The target was a DUF192 domain-containing protein from Bdellovibrionales.

Target sequence: MKLINKNNSKTLSSKVHIAKNFSSRLKGLMFSNPLEGDHCLWISQCKSVHSCFMKFTLDILFVDKKLKVVKIITDFKPWRVTSICMKSDSVFEFSAGKLNNIKVGDHLLVQKTE

Starting minibinder: EPPSPSLRRKMRQALRMLSRAAKKGENEAAAMEKFHALLTELAGNEELFQRFMRAAKKVLEGDASAEEAAEEEEEEE

The two are predicted to dock like this:
């Protein structure tokens, strides 16, 4: 799956990984190596992110149910927790410095790759 | 510095909810919400924040019950 910004047609991520179950959603990237390149983790049903036990910094997109970006956090350091974003339905996490071509209010598309 | 009795109860409660959600799928939304609310409350206290997360890690990995994880981290004082 790819992540695309519908507002400018630019690819934000060439590979979207999904965290759907409770444990994976809570853990996020907590025990992982840094994501390769522009890969991201899509965490469903998420209004807050923590970076406990992380070995790298993150860029974070909070989106609503229609995949509209409602909040962006860049350079999120380990051992932090975000405030609760009530408008958020899900979150995309990236290695810091990989997130470009995006603004609050943009609409995203998750597209299957073949 | 030790947490207040009420904060200790919140931490143990959150760990119990995490354990049930992770192991049995019980009340996942409530467990996630309680977890993040408590982390936000603890964010200003680095020692308790890290203590809670070390206990949560043990519970999520299946290494300890919620009560065992809470006791182990409290005994490190």
């Amino acid at each position: 799956m790819k992540l695309i910004n519908k507002n400018n047609s630019k690819t934000l991520s060439s590979k979207v990984h999904i965290a759907k179950n409770f444990s994976s959603r809570l853990k996020g990237l907590m025990f992982s190596n840094p994501l390769e390149g522009d890969h991201c983790l899509w965490i469903s049903q998420c209004k807050s992110v923590h970076s406990c036990f992380m070995k790298f910094t993150l860029d974070i997109l909070f989106v609503d149910k229609k995949l509209k970006v409602v909040k962006i956090i860049t350079d999120f350091k380990p051992w932090r927790v975000t405030s609760i974003c009530m408008k958020s339905d899900s979150v995309f996490e990236f290695s810091a410095g990989k997130l470009n071509n995006i603004k609050v209010g943009d609409h995203l598309l998750v597209q299957k790759t073949e | 510095e030790p947490p207040s009795p009420s904060l200790r109860r919140k931490m143990r409660q959150a760990l119990r909810m995490l354990s049930r959600a992770a192991k049995k799928g019980e009340n996942e939304a409530a467990a996630m919400e309680k977890f993040h609310a408590l982390l936000t409350e603890l964010a200003g206290n680095e020692e308790l924040f890290q203590r809670f997360m070390r206990a949560a890690k043990k519970v999520l990995e299946g290494d300890a019950s919620a009560e065992e994880a809470a006791e182990e981290e409290e005994e490190e004082e």

All structures and binding changes here were computed from predicted interfaces, not measured.

## Step 1: positions 21 and 35

We began with A to V at position 21 and F to M at position 35. The binder's A21 had rested against target F22, and its F35 against target L26 and H50. The predicted verdict was a greatly impaired binder. The model could not place it reliably, so crowding by valine and loss of the aromatic ring both remained possible causes.

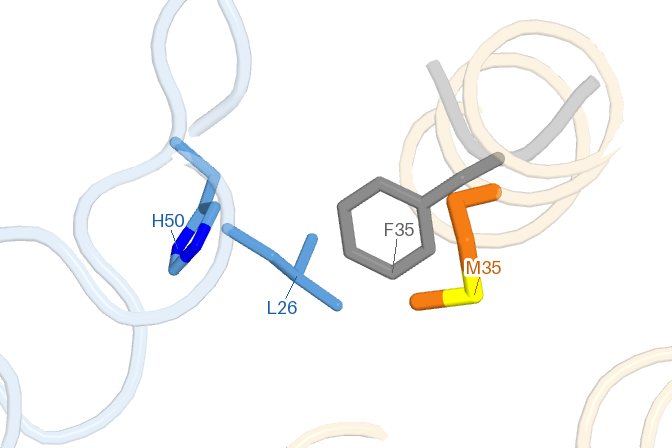
F to M at position 35 beside target L26 and H50, with the old side chain gray, the new one orange and target residues blue. The close-ups each come from a single predicted structure, whose polar contacts are dashed; the text counts only contacts that most of the models share.

## Step 2: positions 53 and 61

Next came M to Q at position 53 and E to R at position 61. The methionine had touched target C52, F53 and W79, while the glutamate only grazed target F31. Once these mutations were made, the predicted interaction was severely undermined. No dependable arrangement emerged. Perhaps polar glutamine suited those hydrophobic neighbours poorly, though the charge reversal could also have mattered.

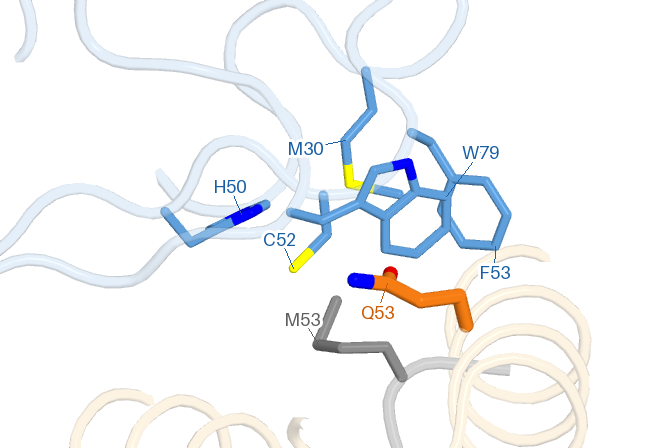
M to Q at position 53, with target M30, C52, F53 and W79.

## Step 3: position 18

This step changed L to F at position 18, in the binder's first helix, where leucine had leaned on target F22. The mutation rendered the binder less sticky in the prediction, and its placement became uncertain. A rigid ring may have fitted less easily than leucine.

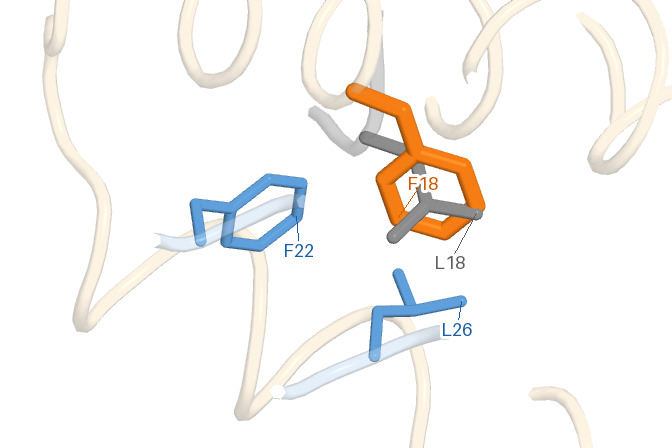
L to F at position 18, with target F22 and L26.

## Step 4: positions 32 and 50

Here we had M to Y at position 32 and Q to R at position 50. The methionine had met target F22, R25 and L26, and the glutamine target W79. Adding these mutations was expected to make binding tighter, and both entered the parent sequence.

Tyrosine kept methionine's partners and also reached target C46. Arginine stayed against W79, and the binder's T40 gained contact with target V81. Tyrosine's broader surface may have helped, as may arginine's positive charge beside an aromatic ring.

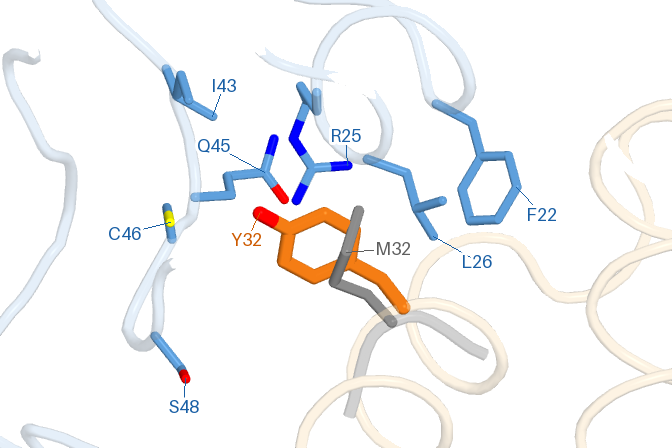
M to Y at position 32, with target F22, R25, L26 and C46.

## Step 5: positions 43 and 57

We then saw A to L at position 43 and K to P at position 57. The alanine had brushed target V81, and the lysine had lain along target M30, F31 and F53. From what the model said, the pair likely diminished binding. It found no convincing complex. Proline could have disrupted the binder's third helix, although leucine's effect was not separated out.

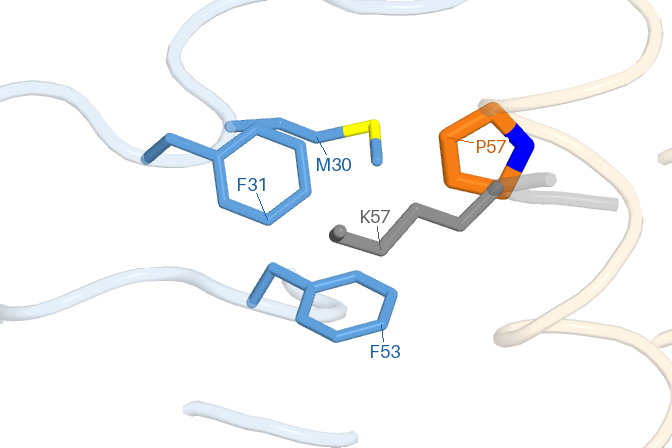
K to P at position 57, with target M30, F31 and F53.

## Step 6: positions 53 and 61

The mutations were M to R at position 53 and E to M at position 61. Methionine had sat against target C52, F53 and W79, with glutamate just skimming target F31. The model said the interface was greatly weakened, and gave no reliable placement. As with glutamine, a long polar side chain may have been unwelcome at 53, but both steps had also removed the binder's E61.

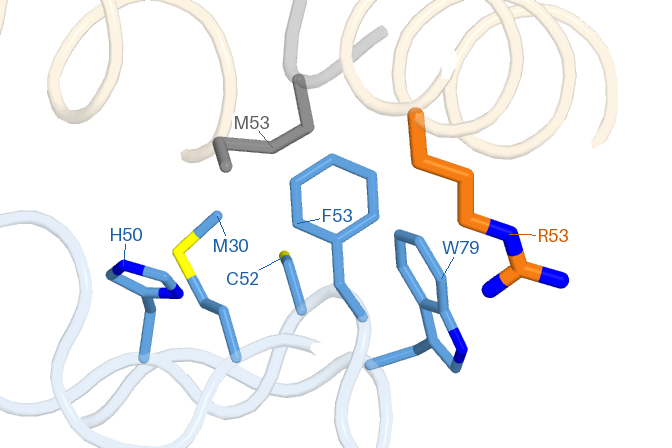
M to R at position 53, with target M30, C52, F53 and W79.

## Step 7: position 40

Now came T to R at position 40, in the second helix, where threonine had touched target V81. The computed verdict was an improved binder, and R40 joined the parent sequence.

Arginine hydrogen-bonded to target S48 and stretched across target V81, S83 and I84, while the binder's H36 picked up target V49. The longer side chain probably covered surface that threonine could not reach.

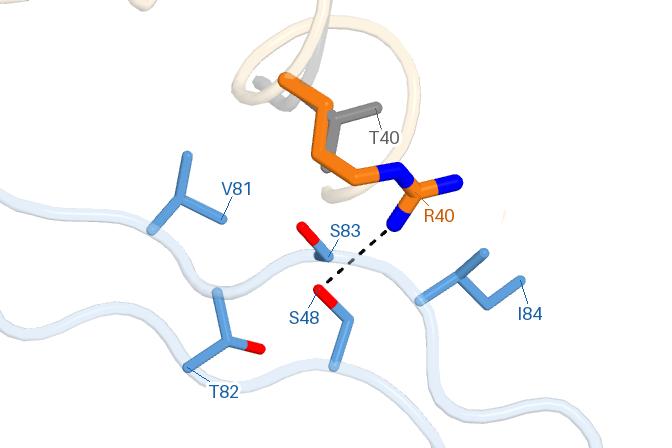
T to R at position 40, with target S48, V81, S83 and I84.

## Step 8: position 49

This step made F to Y at position 49, in the third helix. Phenylalanine had nestled among target C52, W79, R80 and V81. With the hydroxyl added, the predicted interaction was badly undermined.

Tyrosine kept C52 and W79 and hydrogen-bonded to the R80 backbone, but lost V81, and the binder's R40 lost target I84. Accommodating the hydroxyl may have shifted the ring, costing more than the hydrogen bond returned.

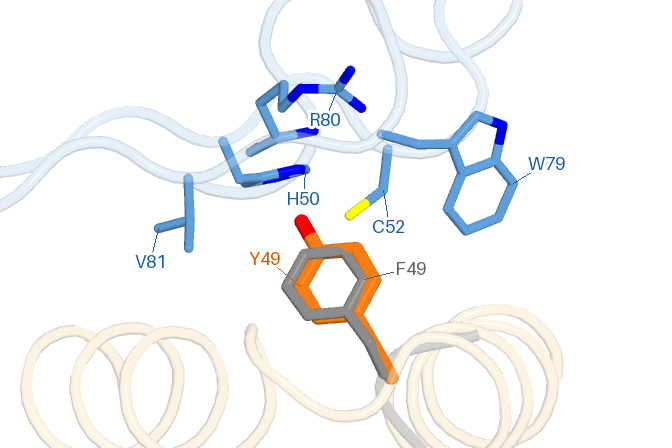
F to Y at position 49, with target C52, W79, R80 and V81.

## Step 9: positions 18 and 28

Next were L to W at position 18 and E to L at position 28. Both original residues had touched target F22, and the leucine by now met target L26 too. The pair rendered the modelled binder far less sticky, with no trustworthy complex. As in step 3, a large ring at 18 may have been too bulky, though losing the glutamate could have contributed.

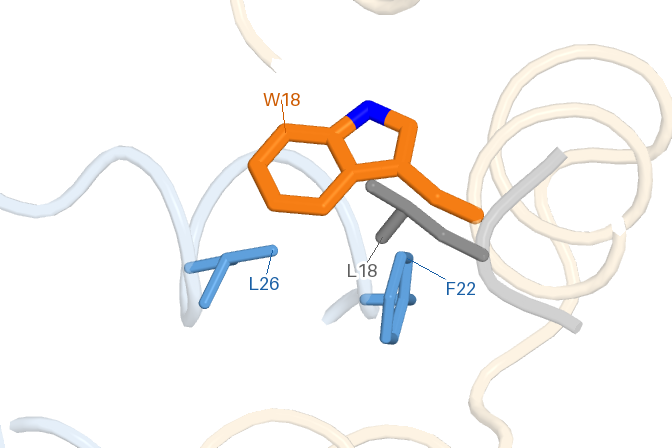
L to W at position 18, with target F22 and L26.

## Step 10: positions 46 and 57

We came to E to R at position 46 and K to L at position 57. The glutamate had no lasting target contact, while the lysine lay against target F31 and F53. These mutations were predicted to tighten binding, and both were carried into the parent sequence.

Leucine kept both aromatic partners, and R46 still had no stable contact. The binder's M53 gained target M30 and its E61 formed a salt bridge with target K27, although its L18 lost target L26. An uncharged, greasy side chain plausibly suited those rings, but the mutations were not tested separately.

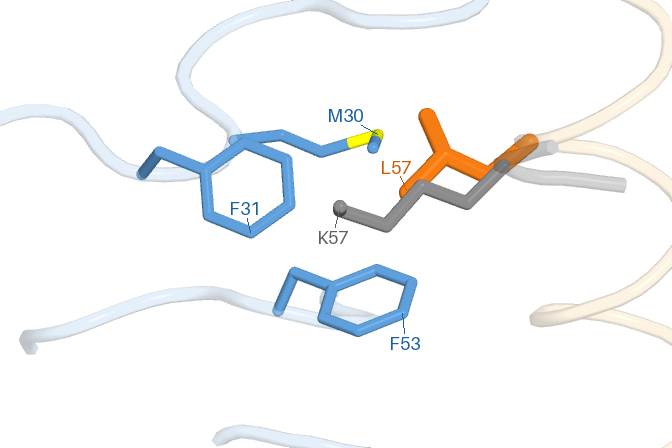
K to L at position 57, with target M30, F31 and F53.

## Step 11: positions 49 and 50

This step paired F to H at position 49 with R to K at position 50. Phenylalanine had contacted target C52, W79, R80 and V81, and arginine target W79. By the model's account, binding was likely diminished.

Lysine retained W79, but histidine held only C52 and W79, and the binder's R40 lost target I84. Together with step 8, this suggested that position 49 preferred a wholly nonpolar ring, though lysine may have shared the cost.

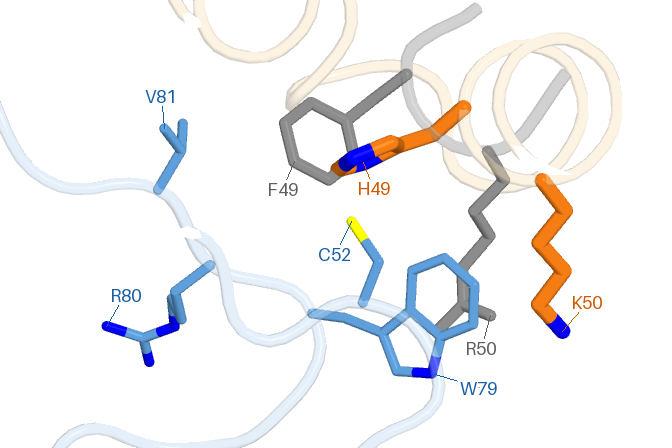
F to H at position 49 and R to K at position 50, with target C52, W79, R80 and V81.

## Step 12: positions 18 and 57

Then came L to N at position 18 and L to R at position 57. The first leucine had touched target F22, the second target F31 and F53. The model said these mutations weakened the interface.

Those contacts survived, and arginine added target M30. However, the binder's R40 lost target I84, its M53 lost M30, and the salt bridge to target K27 disappeared. Either polar replacement may have been a poor match for its aromatic neighbours.

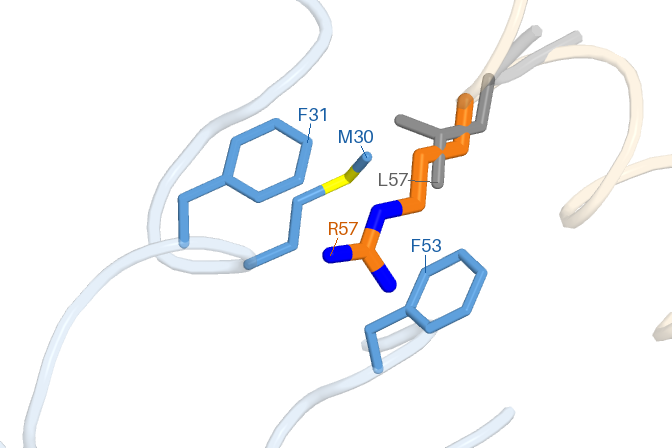
L to R at position 57, with target M30, F31 and F53.

## Step 13: positions 22 and 32

Here the mutations were A to Y at position 22 and Y to L at position 32. The binder's A22 had touched target F22, and its Y32 target F22, R25, L26 and C46. The predicted verdict was a severely impaired binder.

The new tyrosine still met F22, but leucine fell short of C46. The binder's H36 lost target V49, and the salt bridge to target K27 broke. Lost reach at 32 or added bulk at 22 could have unsettled the interface.

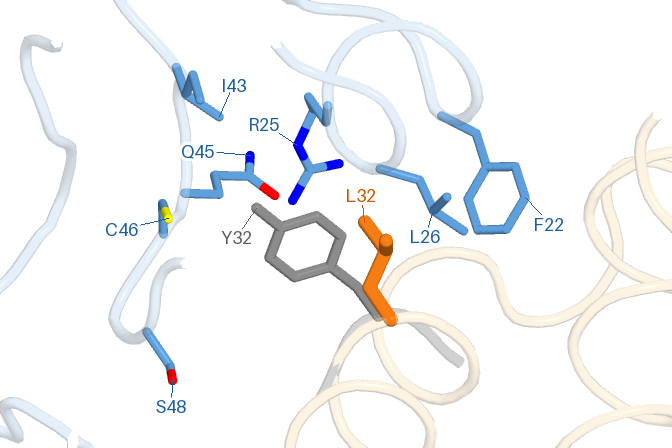
Y to L at position 32, with target F22, R25, L26 and C46.

## Step 14: position 40

This step made R to I at position 40. Arginine had hydrogen-bonded to target S48 and touched target V81, S83 and I84. After the mutation, the predicted interaction was roughly preserved, and the parent sequence kept arginine.

Isoleucine covered V81, S83 and I84 without the hydrogen bond. The binder's Y32 gained a hydrogen bond to the target's R25 backbone, while its H36 lost target V49. Covering this patch seemed to matter more than carrying a charge.

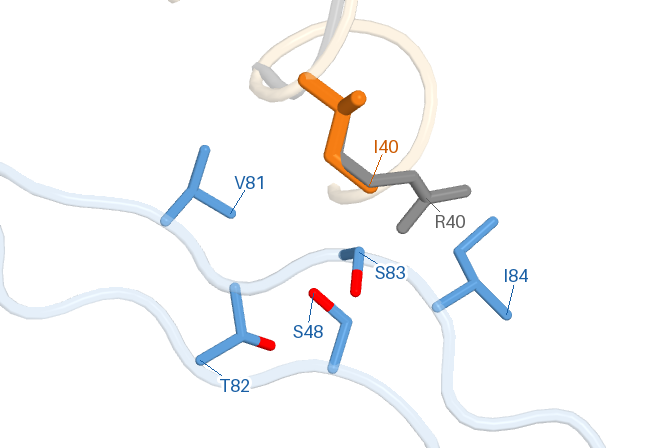
R to I at position 40, with target S48, V81, S83 and I84.

## Step 15: positions 53 and 73

Next we had M to A at position 53 and E to L at position 73. Methionine had spanned target M30, C52, F53 and W79, whereas the glutamate, in the fourth helix, had no persistent contact. The pair rendered the binder stickier in the prediction, and both entered the parent sequence.

Alanine touched only C52, and L73 made no lasting contact. Yet the binder's L39 gained target C52, its R54 target F53 and its L60 target F22, while its A22 largely lost F22. A small residue may have let the helices settle closer, although an indirect effect of L73 remained possible.

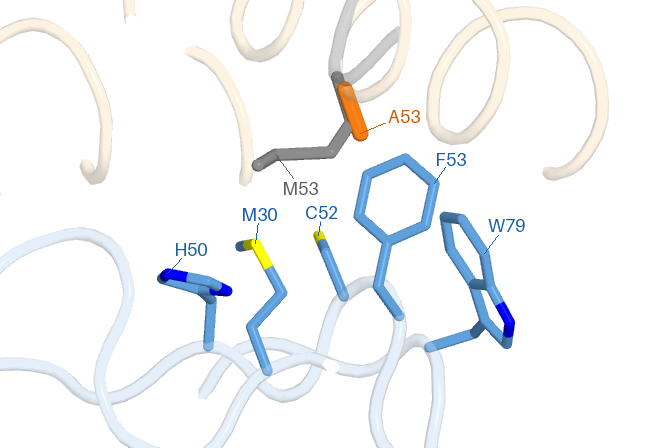
M to A at position 53, with target M30, C52, F53 and W79.

## Step 16: positions 22 and 32

This step combined A to V at position 22 with Y to M at position 32. The alanine had only skimmed target F22, and tyrosine had met target F22, R25, L26 and C46. These mutations were expected to make binding weaker.

Valine also just grazed F22, methionine missed C46, and the binder's L60 lost F22. This again suggested that tyrosine's reach mattered, though position 22 had changed alongside it both times.

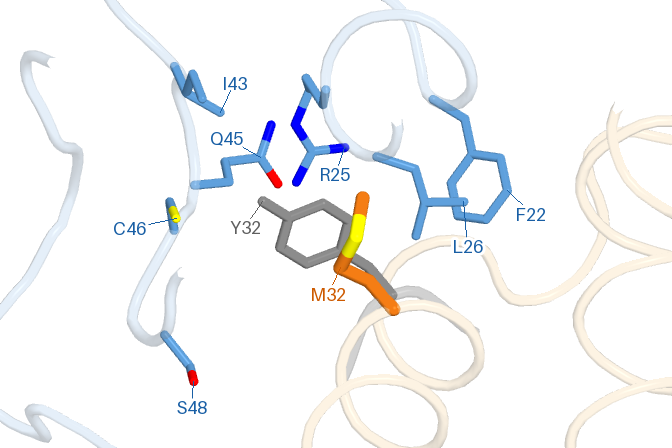
Y to M at position 32, with target F22, R25, L26 and C46.

## What the predictions favored

The best design came from step 15. It carried Y32, R40, R46, R50, A53, L57 and L73, had a confidently modelled interface, and was predicted to bind far better than the starting design.

Final sequence: EPPSPSLRRKMRQALRMLSRAAKKGENEAAAYEKFHALLRELAGNRELFRRFARAALKVLEGDASAEEAAEELEEEE

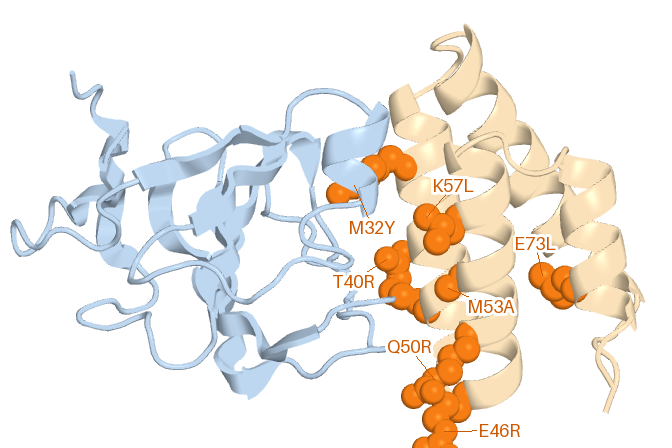
The final complex, with the target pale blue, the binder pale orange and side chains that differ from the start as orange spheres.

The predictions favored a largely hydrophobic binder face. Around target F22 and L26, that meant keeping L18, A21, F35 and L60, with a tyrosine at 32 reaching target C46. Against target C52, W79, R80 and V81, it meant phenylalanine at 49, with arginine at 50 also meeting W79. The best design had a small residue at 53 and leucine at 57, the latter against target F31 and F53. At 40, either arginine or isoleucine covered target V81 and S83. The binder's H36 added a hydrogen bond to the target's S48 backbone, and its E61 a salt bridge with target K27.

The clearest things to avoid were phenylalanine at 18 and tyrosine at 49, each tested alone. Paired mutations also cautioned against tryptophan or asparagine at 18, leucine or methionine at 32, histidine at 49, long polar residues at 53, and proline or arginine at 57.